# Changing a minibinder against isochorismate pyruvate lyase

The target is isochorismate pyruvate lyase from the Cyanobacteriota/Melainabacteria group, possibly one domain of it: MTFYRHFTATEWEPKVGYCRALRAENFIYLSGTAPIDEDGNTFAPGDAYAQACRCFEIIRDTLQAMGSGLHQTVRTRMYVTDISQWQAFGKAHQEFFGEHPPVTTMVEVKALIAPDMLIEVEAEAIA

The starting design was a 73-residue minibinder: DELENAEIKLGEYYEEDGRKYAAVWVRPKLKGKLSTVQFYVEAKDVKSEEDLLRIAEEAAKKFGLNYNFTVKQ

A model of the two together, with the target as the first chain:
């Protein structure tokens, strides 16, 4: 079985030993996606909805690079720092996935890698 | 839709259970950014530039992606 690994230009991928996405046959696994802008800074600090949308945009682009799309997403996991904002995260999730809803989990975590990150999203797809 | 050209390069070799494998790196040409896909093939299957192009084209076809491939030394 061949493993196709998608890498980006981040220094952390080789330092920690991970890839952006891995495809084996039709199964696609995405690493946790943080809401980063083009410069690698946190997108829209303080805005839960905008950060979630940014994560889903990056996931969409990653799936497309692996020959897939949002409609083939089967699972999302949302790791958030303030679960009381679940409606903002859920609104974004519905807008991106509502026509082809995956199974999903949302849980509160103590921290993400940057203090202004409100959400990180892990995803899986079957092409 | 955004990626028209991609470079292919052979990478590191490794051995497992008496078989030799080669890394194949596929790098789409994006302005100011690197975006790569990596996978392993048996080294015996990559004897020429034509083999490398064929392997990359087969992988892209499997994913429904279209690139203009060039081999990078």
């Amino acid at each position: 079985m061949t493993f196709y690994r998608h890498f980006t230009a981040t220094e952390w991928e080789p330092k920690v030993g991970y890839c952006r996405a891995l495809r084996a046959e039709n199964f696609i696994y995405l690493s946790g996606t943080a809401p980063i802008d083009e410069d690698g800074n946190t997108f829209a600090p303080g805005d839960a909805y905008a950060q979630a949308c940014r994560c889903f945009e990056i996931i969409r682009d990653t799936l497309q690079a692996m020959g897939s799309g949002l409609h083939q997403t089967v699972r999302t996991r949302m790791y958030v720092t303030d679960i009381s904002q679940w409606q903002a995260f859920g609104k974004a999730h519905q807008e991106f996935f509502g026509e082809h809803p995956p199974v999903t989990t949302m849980v509160e975590v103590k921290a993400l890698i940057a203090p202004d990150m409100l959400i990180e999203v892990e995803a899986e797809a079957i092409a | 839709d955004e990626l028209e050209n991609a470079e292919i390069k052979l990478g590191e070799y490794y051995e497992e259970d008496g078989r030799k494998y080669a890394a194949v790196w596929v790098r789409p040409k994006l302005k100011g950014k690197l975006s790569t896909v990596q996978f392993y093939v048996e080294a015996k299957d990559v004897k020429s530039e034509e083999d490398l192009l064929r392997i990359a084209e087969e992988a892209a076809k499997k994913f429904g992606l279209n690139y203009n491939f060039t081999v990078k030394q």

The site centered on the target strand from Y4 to F7, with R23 on another strand and the helical stretch from D61 to M66 nearby. The binder's third strand paired with it, T36 and Q38 making backbone hydrogen bonds to target F7 and R5. Binder V37, F39 and F63 packed against target Y4.

All structures here were computed, so every effect on binding is a prediction, not a measurement.

## Round 1: V37->I and F39->W

Both strand residues lay against target Y4, and F39 also touched target T2. Enlarging them together made the modelled interaction stronger, and this became the working design. W39 kept the same partners, while I37 only grazed the target, so the contacts offer little explanation.

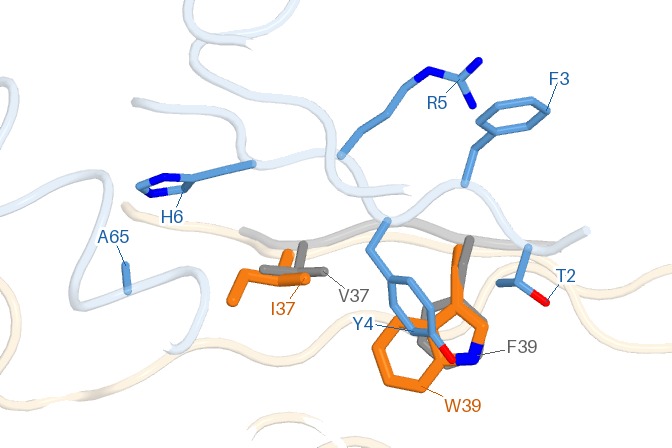
V37->I and F39->W near target T2, Y4 and H6, with old side chains in gray, new ones in orange and the target in blue. Only one of the repeated predictions is pictured each time, with dashes for its possible hydrogen bonds; the discussion ignores those that don't recur across predictions.

## Round 2: L34->K, W39->F, I55->V and F63->L

L34 brushed target F7 to A9, and W39 touched target T2 and Y4. In the binder's helix, I55 had no steady contact and F63 met target Y4 and R23.

The result was a better predicted binder, and all four changes were kept. K34 settled against target A9, F39 retained its partners, and L63 added a backbone hydrogen bond to target R23. The smaller leucine may have let the helix approach more closely.

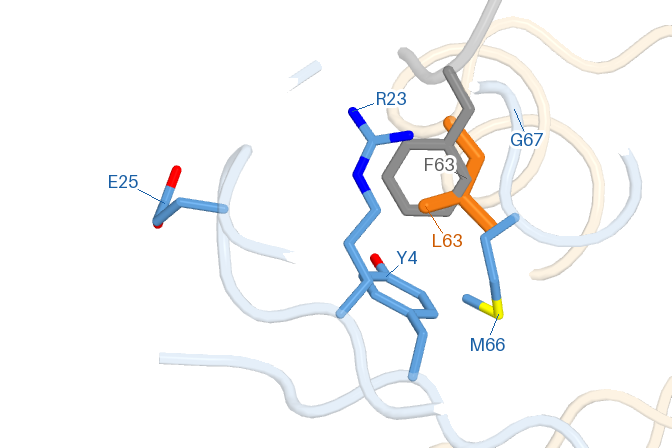
F63->L beside target Y4, R23 and M66.

## Round 3: I37->E, Q38->Y and A59->W

I37 and A59 both rested on target Y4, while Q38 paired with target R5 and touched F7. The modelled interaction became far weaker, and the changes were dropped. No reliable pose emerged. A charge and a bulky ring could both be hard to fit against that tyrosine.

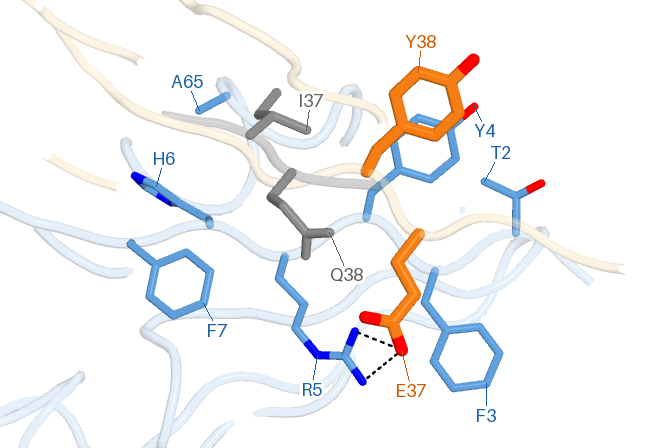
I37->E and Q38->Y by target Y4, R5 and F7.

## Round 4: A59->G and L65->M

A59 touched target Y4, and the binder's loop residue L65 touched target G67. This pair gave a poorer predicted binder and was discarded. G59 scarcely reached the tyrosine, and M65 shifted to target A65. Glycine removes a packing methyl group and tends to loosen helices, which may account for the loss.

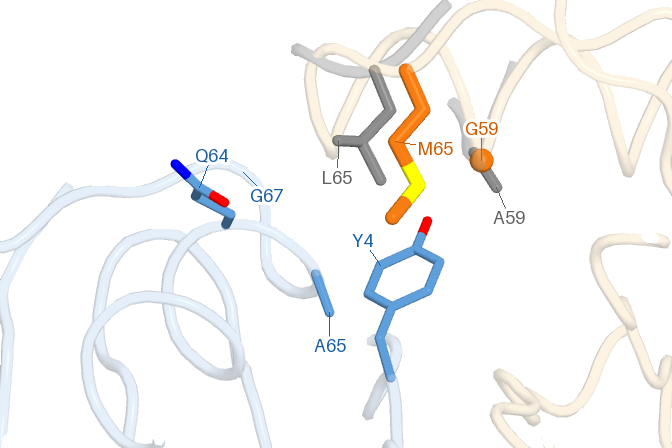
A59->G and L65->M with target Y4, A65 and G67.

## Round 5: K9->E, R19->K and L65->K

Of these binder residues, only L65 had a steady contact, with target G67. The modelled interaction strengthened, and the working design took all three changes. K65 packed on target A65 and hydrogen bonded to the backbone of Q64. Exposed carbonyls at a helix end suit a positive side chain, making lysine a plausible contributor.

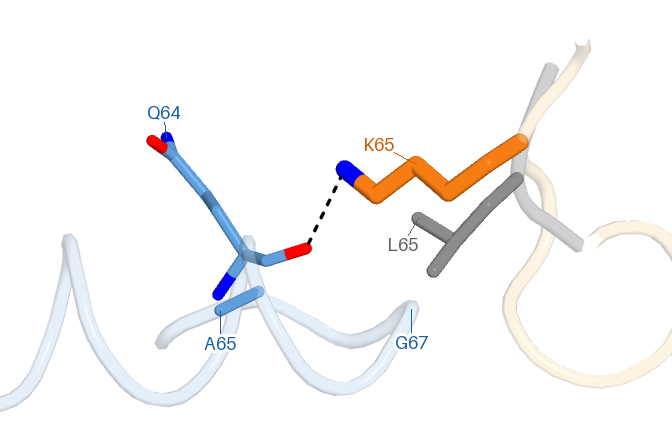
L65->K near target Q64, A65 and G67.

## Round 6: W25->I, T36->V and L63->H

W25 packed on target F7, T36 bonded to target H6 and F7, and L63 now lay against target M66. Replacing them weakened the modelled interaction, so the working design stood. I25 lost contact, V36 kept only the backbone pairing, and H63 touched target Y4 and R23. Reduced packing around target F7 is one possible cause.

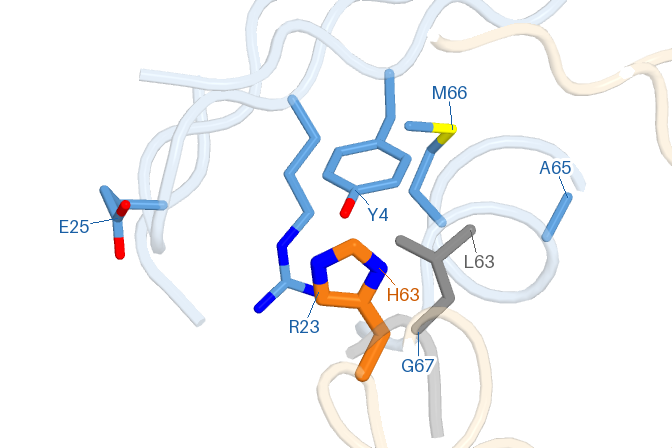
L63->H among target Y4, R23 and M66.

## Round 7: L30->F and D45->E

Neither binder residue touched the target steadily. The variant was a poorer predicted binder and was set aside. F30 and E45 made no steady contacts either, leaving the decline unexplained.

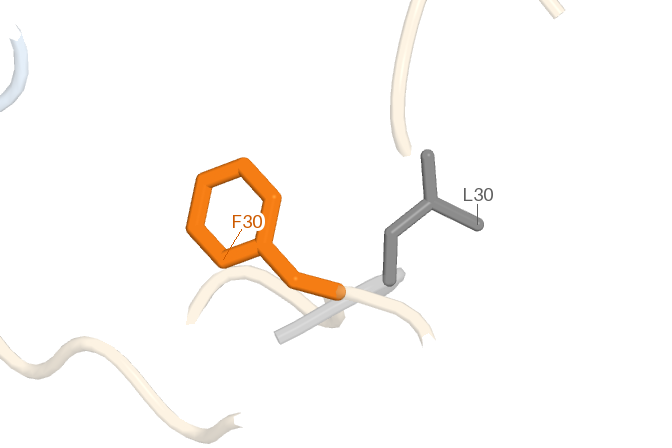
L30->F, with no target residue close enough to draw.

## Round 8: K34->L

By now, binder K34 only skimmed target H6 to A9. With this single change, the modelled interaction got weaker, and lysine stayed. L34 gained a backbone hydrogen bond to target H6, so the contacts do not explain the result. Lysine may simply suit a partly exposed position better.

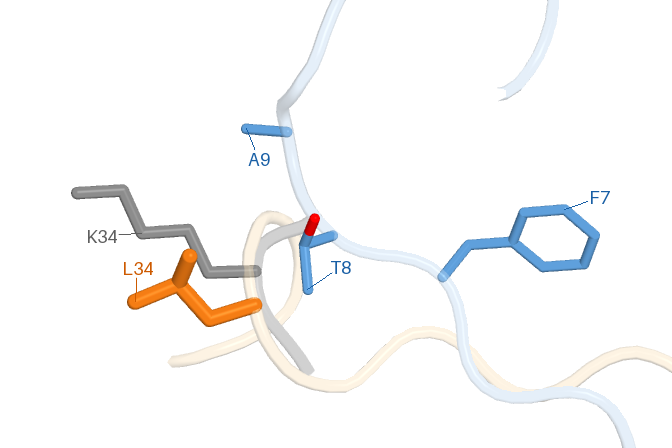
K34->L alongside target F7, T8 and A9.

## Round 9: Y13->E, P28->G and L30->F

None of these binder strand residues had a steady target contact. Together, the changes produced a better predicted binder and were carried forward.

F30 now packed on target Q64 and A65, while neighboring K31 formed a salt bridge with target D61 and a hydrogen bond to Q64. The same phenylalanine had found no partner in round 7. Perhaps replacing the rigid proline freed this segment to reach the target helix.

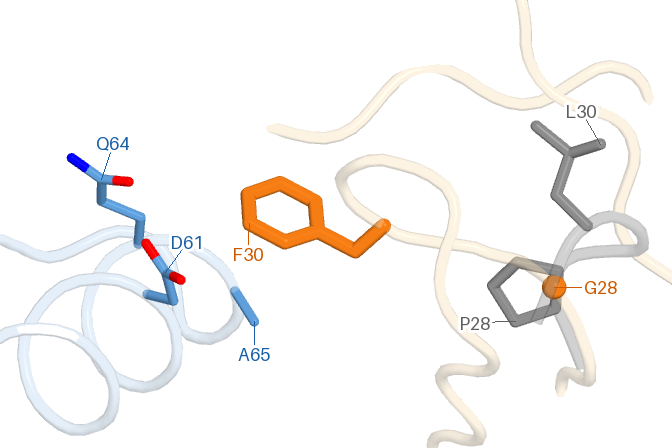
L30->F and P28->G near target D61, Q64 and A65, with the old binder laid onto the new pose.

## Round 10: K65->R

Binder K65 packed on target A65 and hydrogen bonded to its backbone. Arginine alone made the modelled interaction stronger and joined the working design. R65 kept the hydrogen bond, although the packing and binder K31's salt bridge disappeared. Its guanidinium group may engage the carbonyl more favorably, but no added contact accounts for the gain.

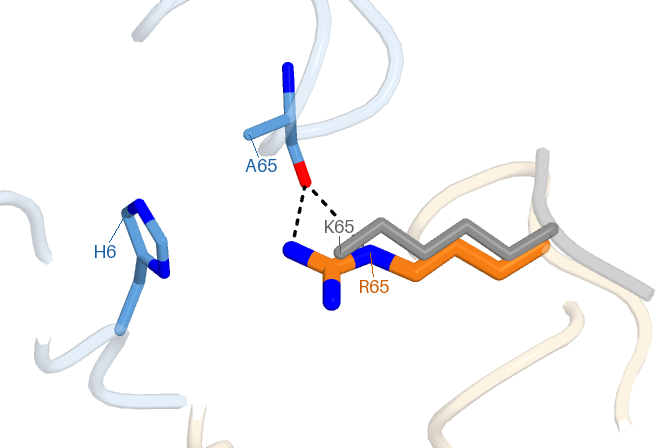
K65->R with target H6 and A65.

## Round 11: E13->Y, K31->T, T36->V and L63->N

E13 had no steady contact, K31 bonded to target Q64, and T36 paired with target F7. L63 packed on target R23 and M66 and made a backbone bond with G67.

A far poorer predicted binder resulted, and nothing was kept. T31 lost contact, V36 stayed paired, and N63 turned toward target Y4 and H6. Giving up the Q64 bond and leucine's nonpolar packing may both have mattered.

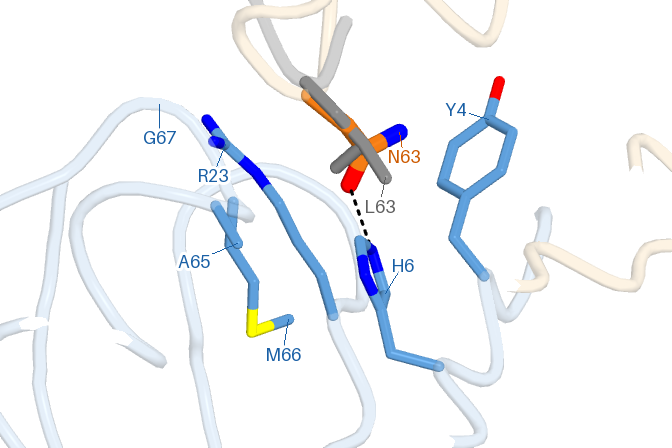
L63->N amid target Y4, H6, R23 and M66.

## Round 12: K34->W, I37->V and L63->F

K34 rested on target A9, I37 on target Y4, and L63 on target R23 and M66. The modelled interaction weakened sharply, leaving the working design unchanged. W34 hardly touched the target. F63 reached more residues, but binder Q38 and K62 each lost a hydrogen bond, suggesting that the ring may have disturbed the surrounding fit.

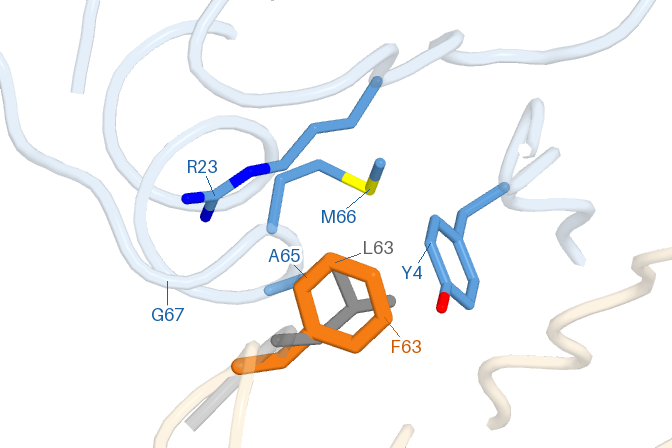
L63->F against target Y4, R23, M66 and G67.

## Round 13: K31->W and F39->I

K31 hydrogen bonded to target Q64, and F39 covered target T2 and Y4. The new version was a poorer predicted binder and was not retained. W31 merely packed on the glutamine, and I39 no longer reached the threonine. Either loss could be responsible.

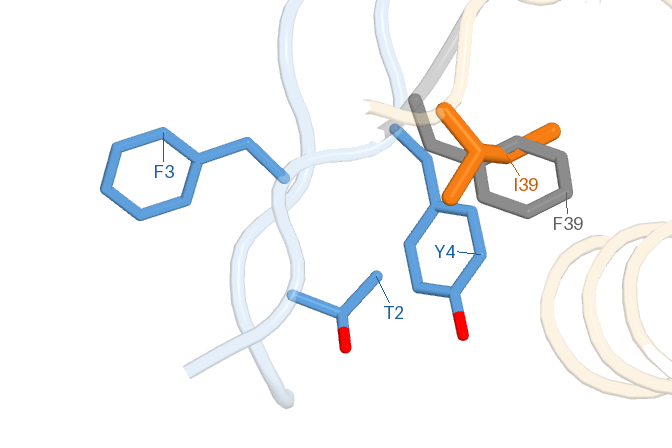
F39->I next to target T2, F3 and Y4.

## Round 14: T36->I, I37->W, Q38->Y and R65->K

The three strand residues ran along target Y4 to F7, with Q38 making an extra hydrogen bond to R5. Binder R65 bonded to the backbone of target A65.

These changes left the modelled interaction much weaker and were abandoned. The strand stayed paired and W37 reached target H6, A65 and M66, but Y38 lacked the extra bond and binder K62 lost contacts with target R23 and E25. The bulk may have displaced the binder's helix. Lysine at 65 had also already fared worse than arginine.

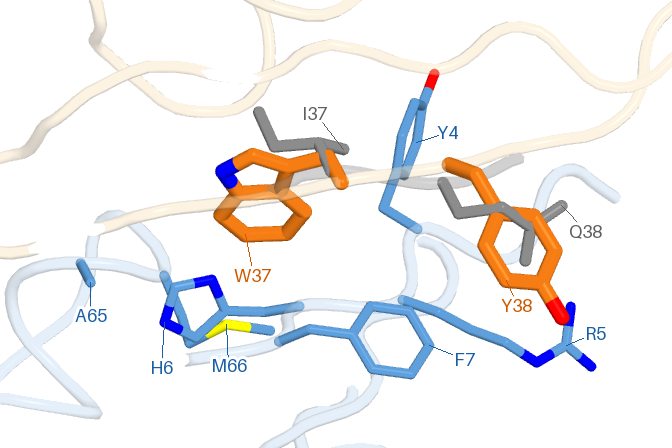
I37->W and Q38->Y near target Y4, R5, F7 and M66.

## Round 15: F30->D, K34->L and L63->Y

F30 lay on target Q64 and A65, K34 on target A9, and L63 on target R23 and M66. The combination was a much poorer predicted binder and went no further. D30 kept only the alanine contact, L34 still touched A9, and Y63 spread onto target Y4 and G67. Trading the ring at 30 for a charge was plausibly costly, alongside a leucine at 34 that had been unfavorable alone.

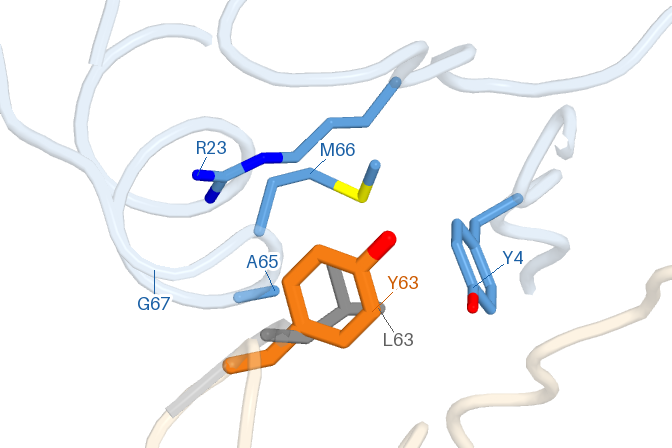
L63->Y beside target Y4, R23 and M66.

## Round 16: K31->R, S35->R, Q38->L and L63->I

K31, S35 and Q38 hydrogen bonded to target Q64, H6 and R5 respectively, and L63 touched target R23 and M66. The modelled interaction got far weaker, so the working design remained. Both arginines preserved their bonds. However, L38 kept only its backbone bond to R5 and I63 lost the methionine contact, making these the likelier causes.

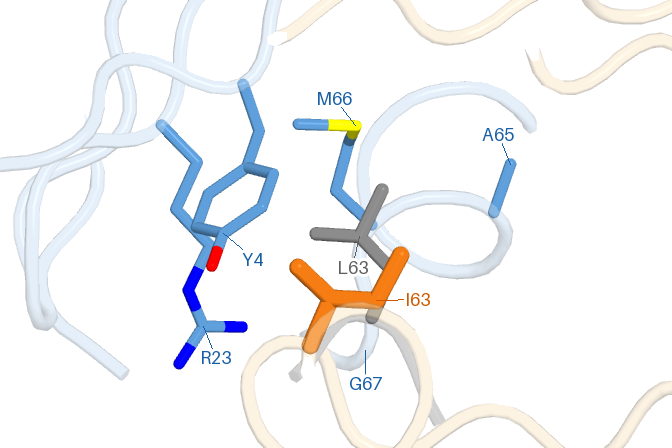
L63->I with target Y4, R23 and M66.

## Round 17: F30->D, K34->L and R65->G

F30 and R65 engaged the target helix around Q64 and A65, while K34 touched target A9. This too was a far poorer predicted binder and was dropped. L34 held its contact, but D30 and G65 had no steady partners, which probably loosened the binder's hold on that helix.

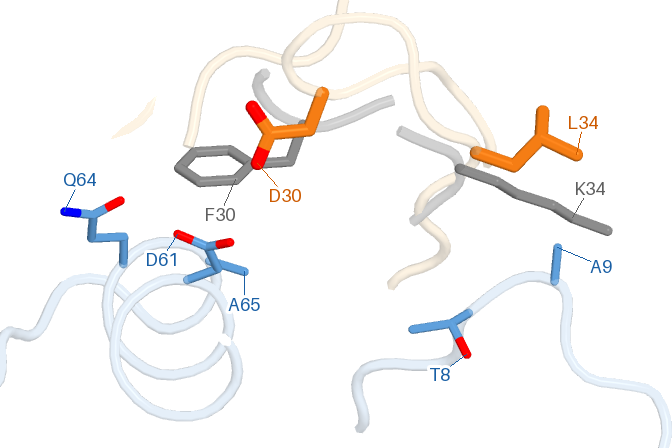
F30->D and K34->L near target A9, Q64 and A65.

## Round 18: W25->V, S35->N and Q38->E

W25 and Q38 both packed on target F7, and S35 and Q38 bonded to target H6 and R5. The modelled interaction became much weaker, and the changes were rejected. N35 kept its bond, but V25 lost contact. E38 retained the backbone pairing but lost the extra hydrogen bond, and formed no salt bridge with the arginine. Both losses may have contributed.

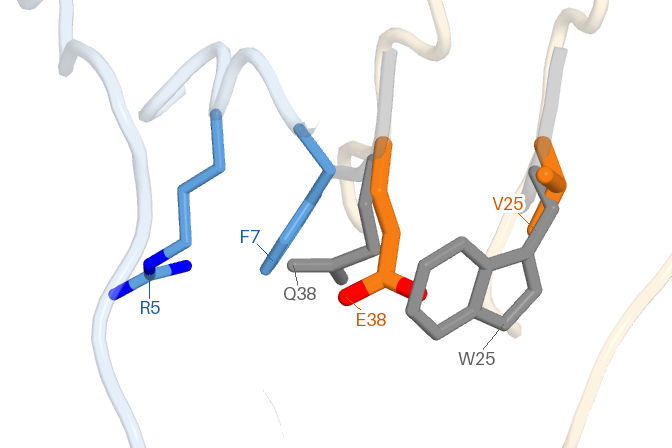
W25->V and Q38->E by target R5 and F7.

## What this target wants from a binder

The best design came from round 10 and carried the changes accumulated over rounds 1, 2, 5, 9 and 10. It was a far better predicted binder than the start, with a confidently modelled interface.

Its sequence was: DELENAEIELGEEYEEDGKKYAAVWVRGKFKGKKSTIQFYVEAKDVKSEEDLLRVAEEAAKKLGRNYNFTVKQ

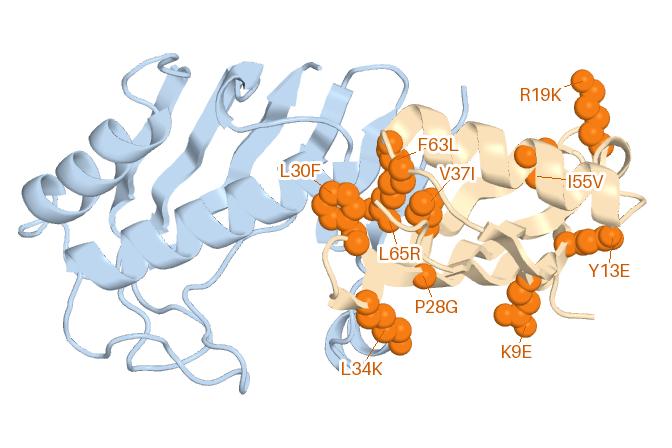
The final complex, with the target in pale blue, the binder in pale orange and side chains that differ from the start as orange spheres.

The predictions favor a binder strand paired with target R5 and F7 through T36 and Q38, with glutamine adding a further bond to R5 and S35 bonding to target H6. Around it, they favor nonpolar packing: binder W25 on target F7, binder I37, F39 and A59 on target Y4, and binder L63 on target R23 and M66, with K62 lying alongside.

At the target helix, they favor an aromatic at binder position 30, perhaps helped by glycine at 28, and long hydrogen bond donors at 31 and 65. The clearest preferences, each tested alone, were arginine over lysine at 65 and lysine over leucine at 34.

The predictions disfavor designs that put bulky or charged residues at 37, replace Q38 or L63, shrink W25, or place aspartate at 30. Those changes always came in groups, so their individual costs remain uncertain. Larger side chains often touched more of the target yet appeared in poorer predicted binders, so extra contact alone was an unreliable guide.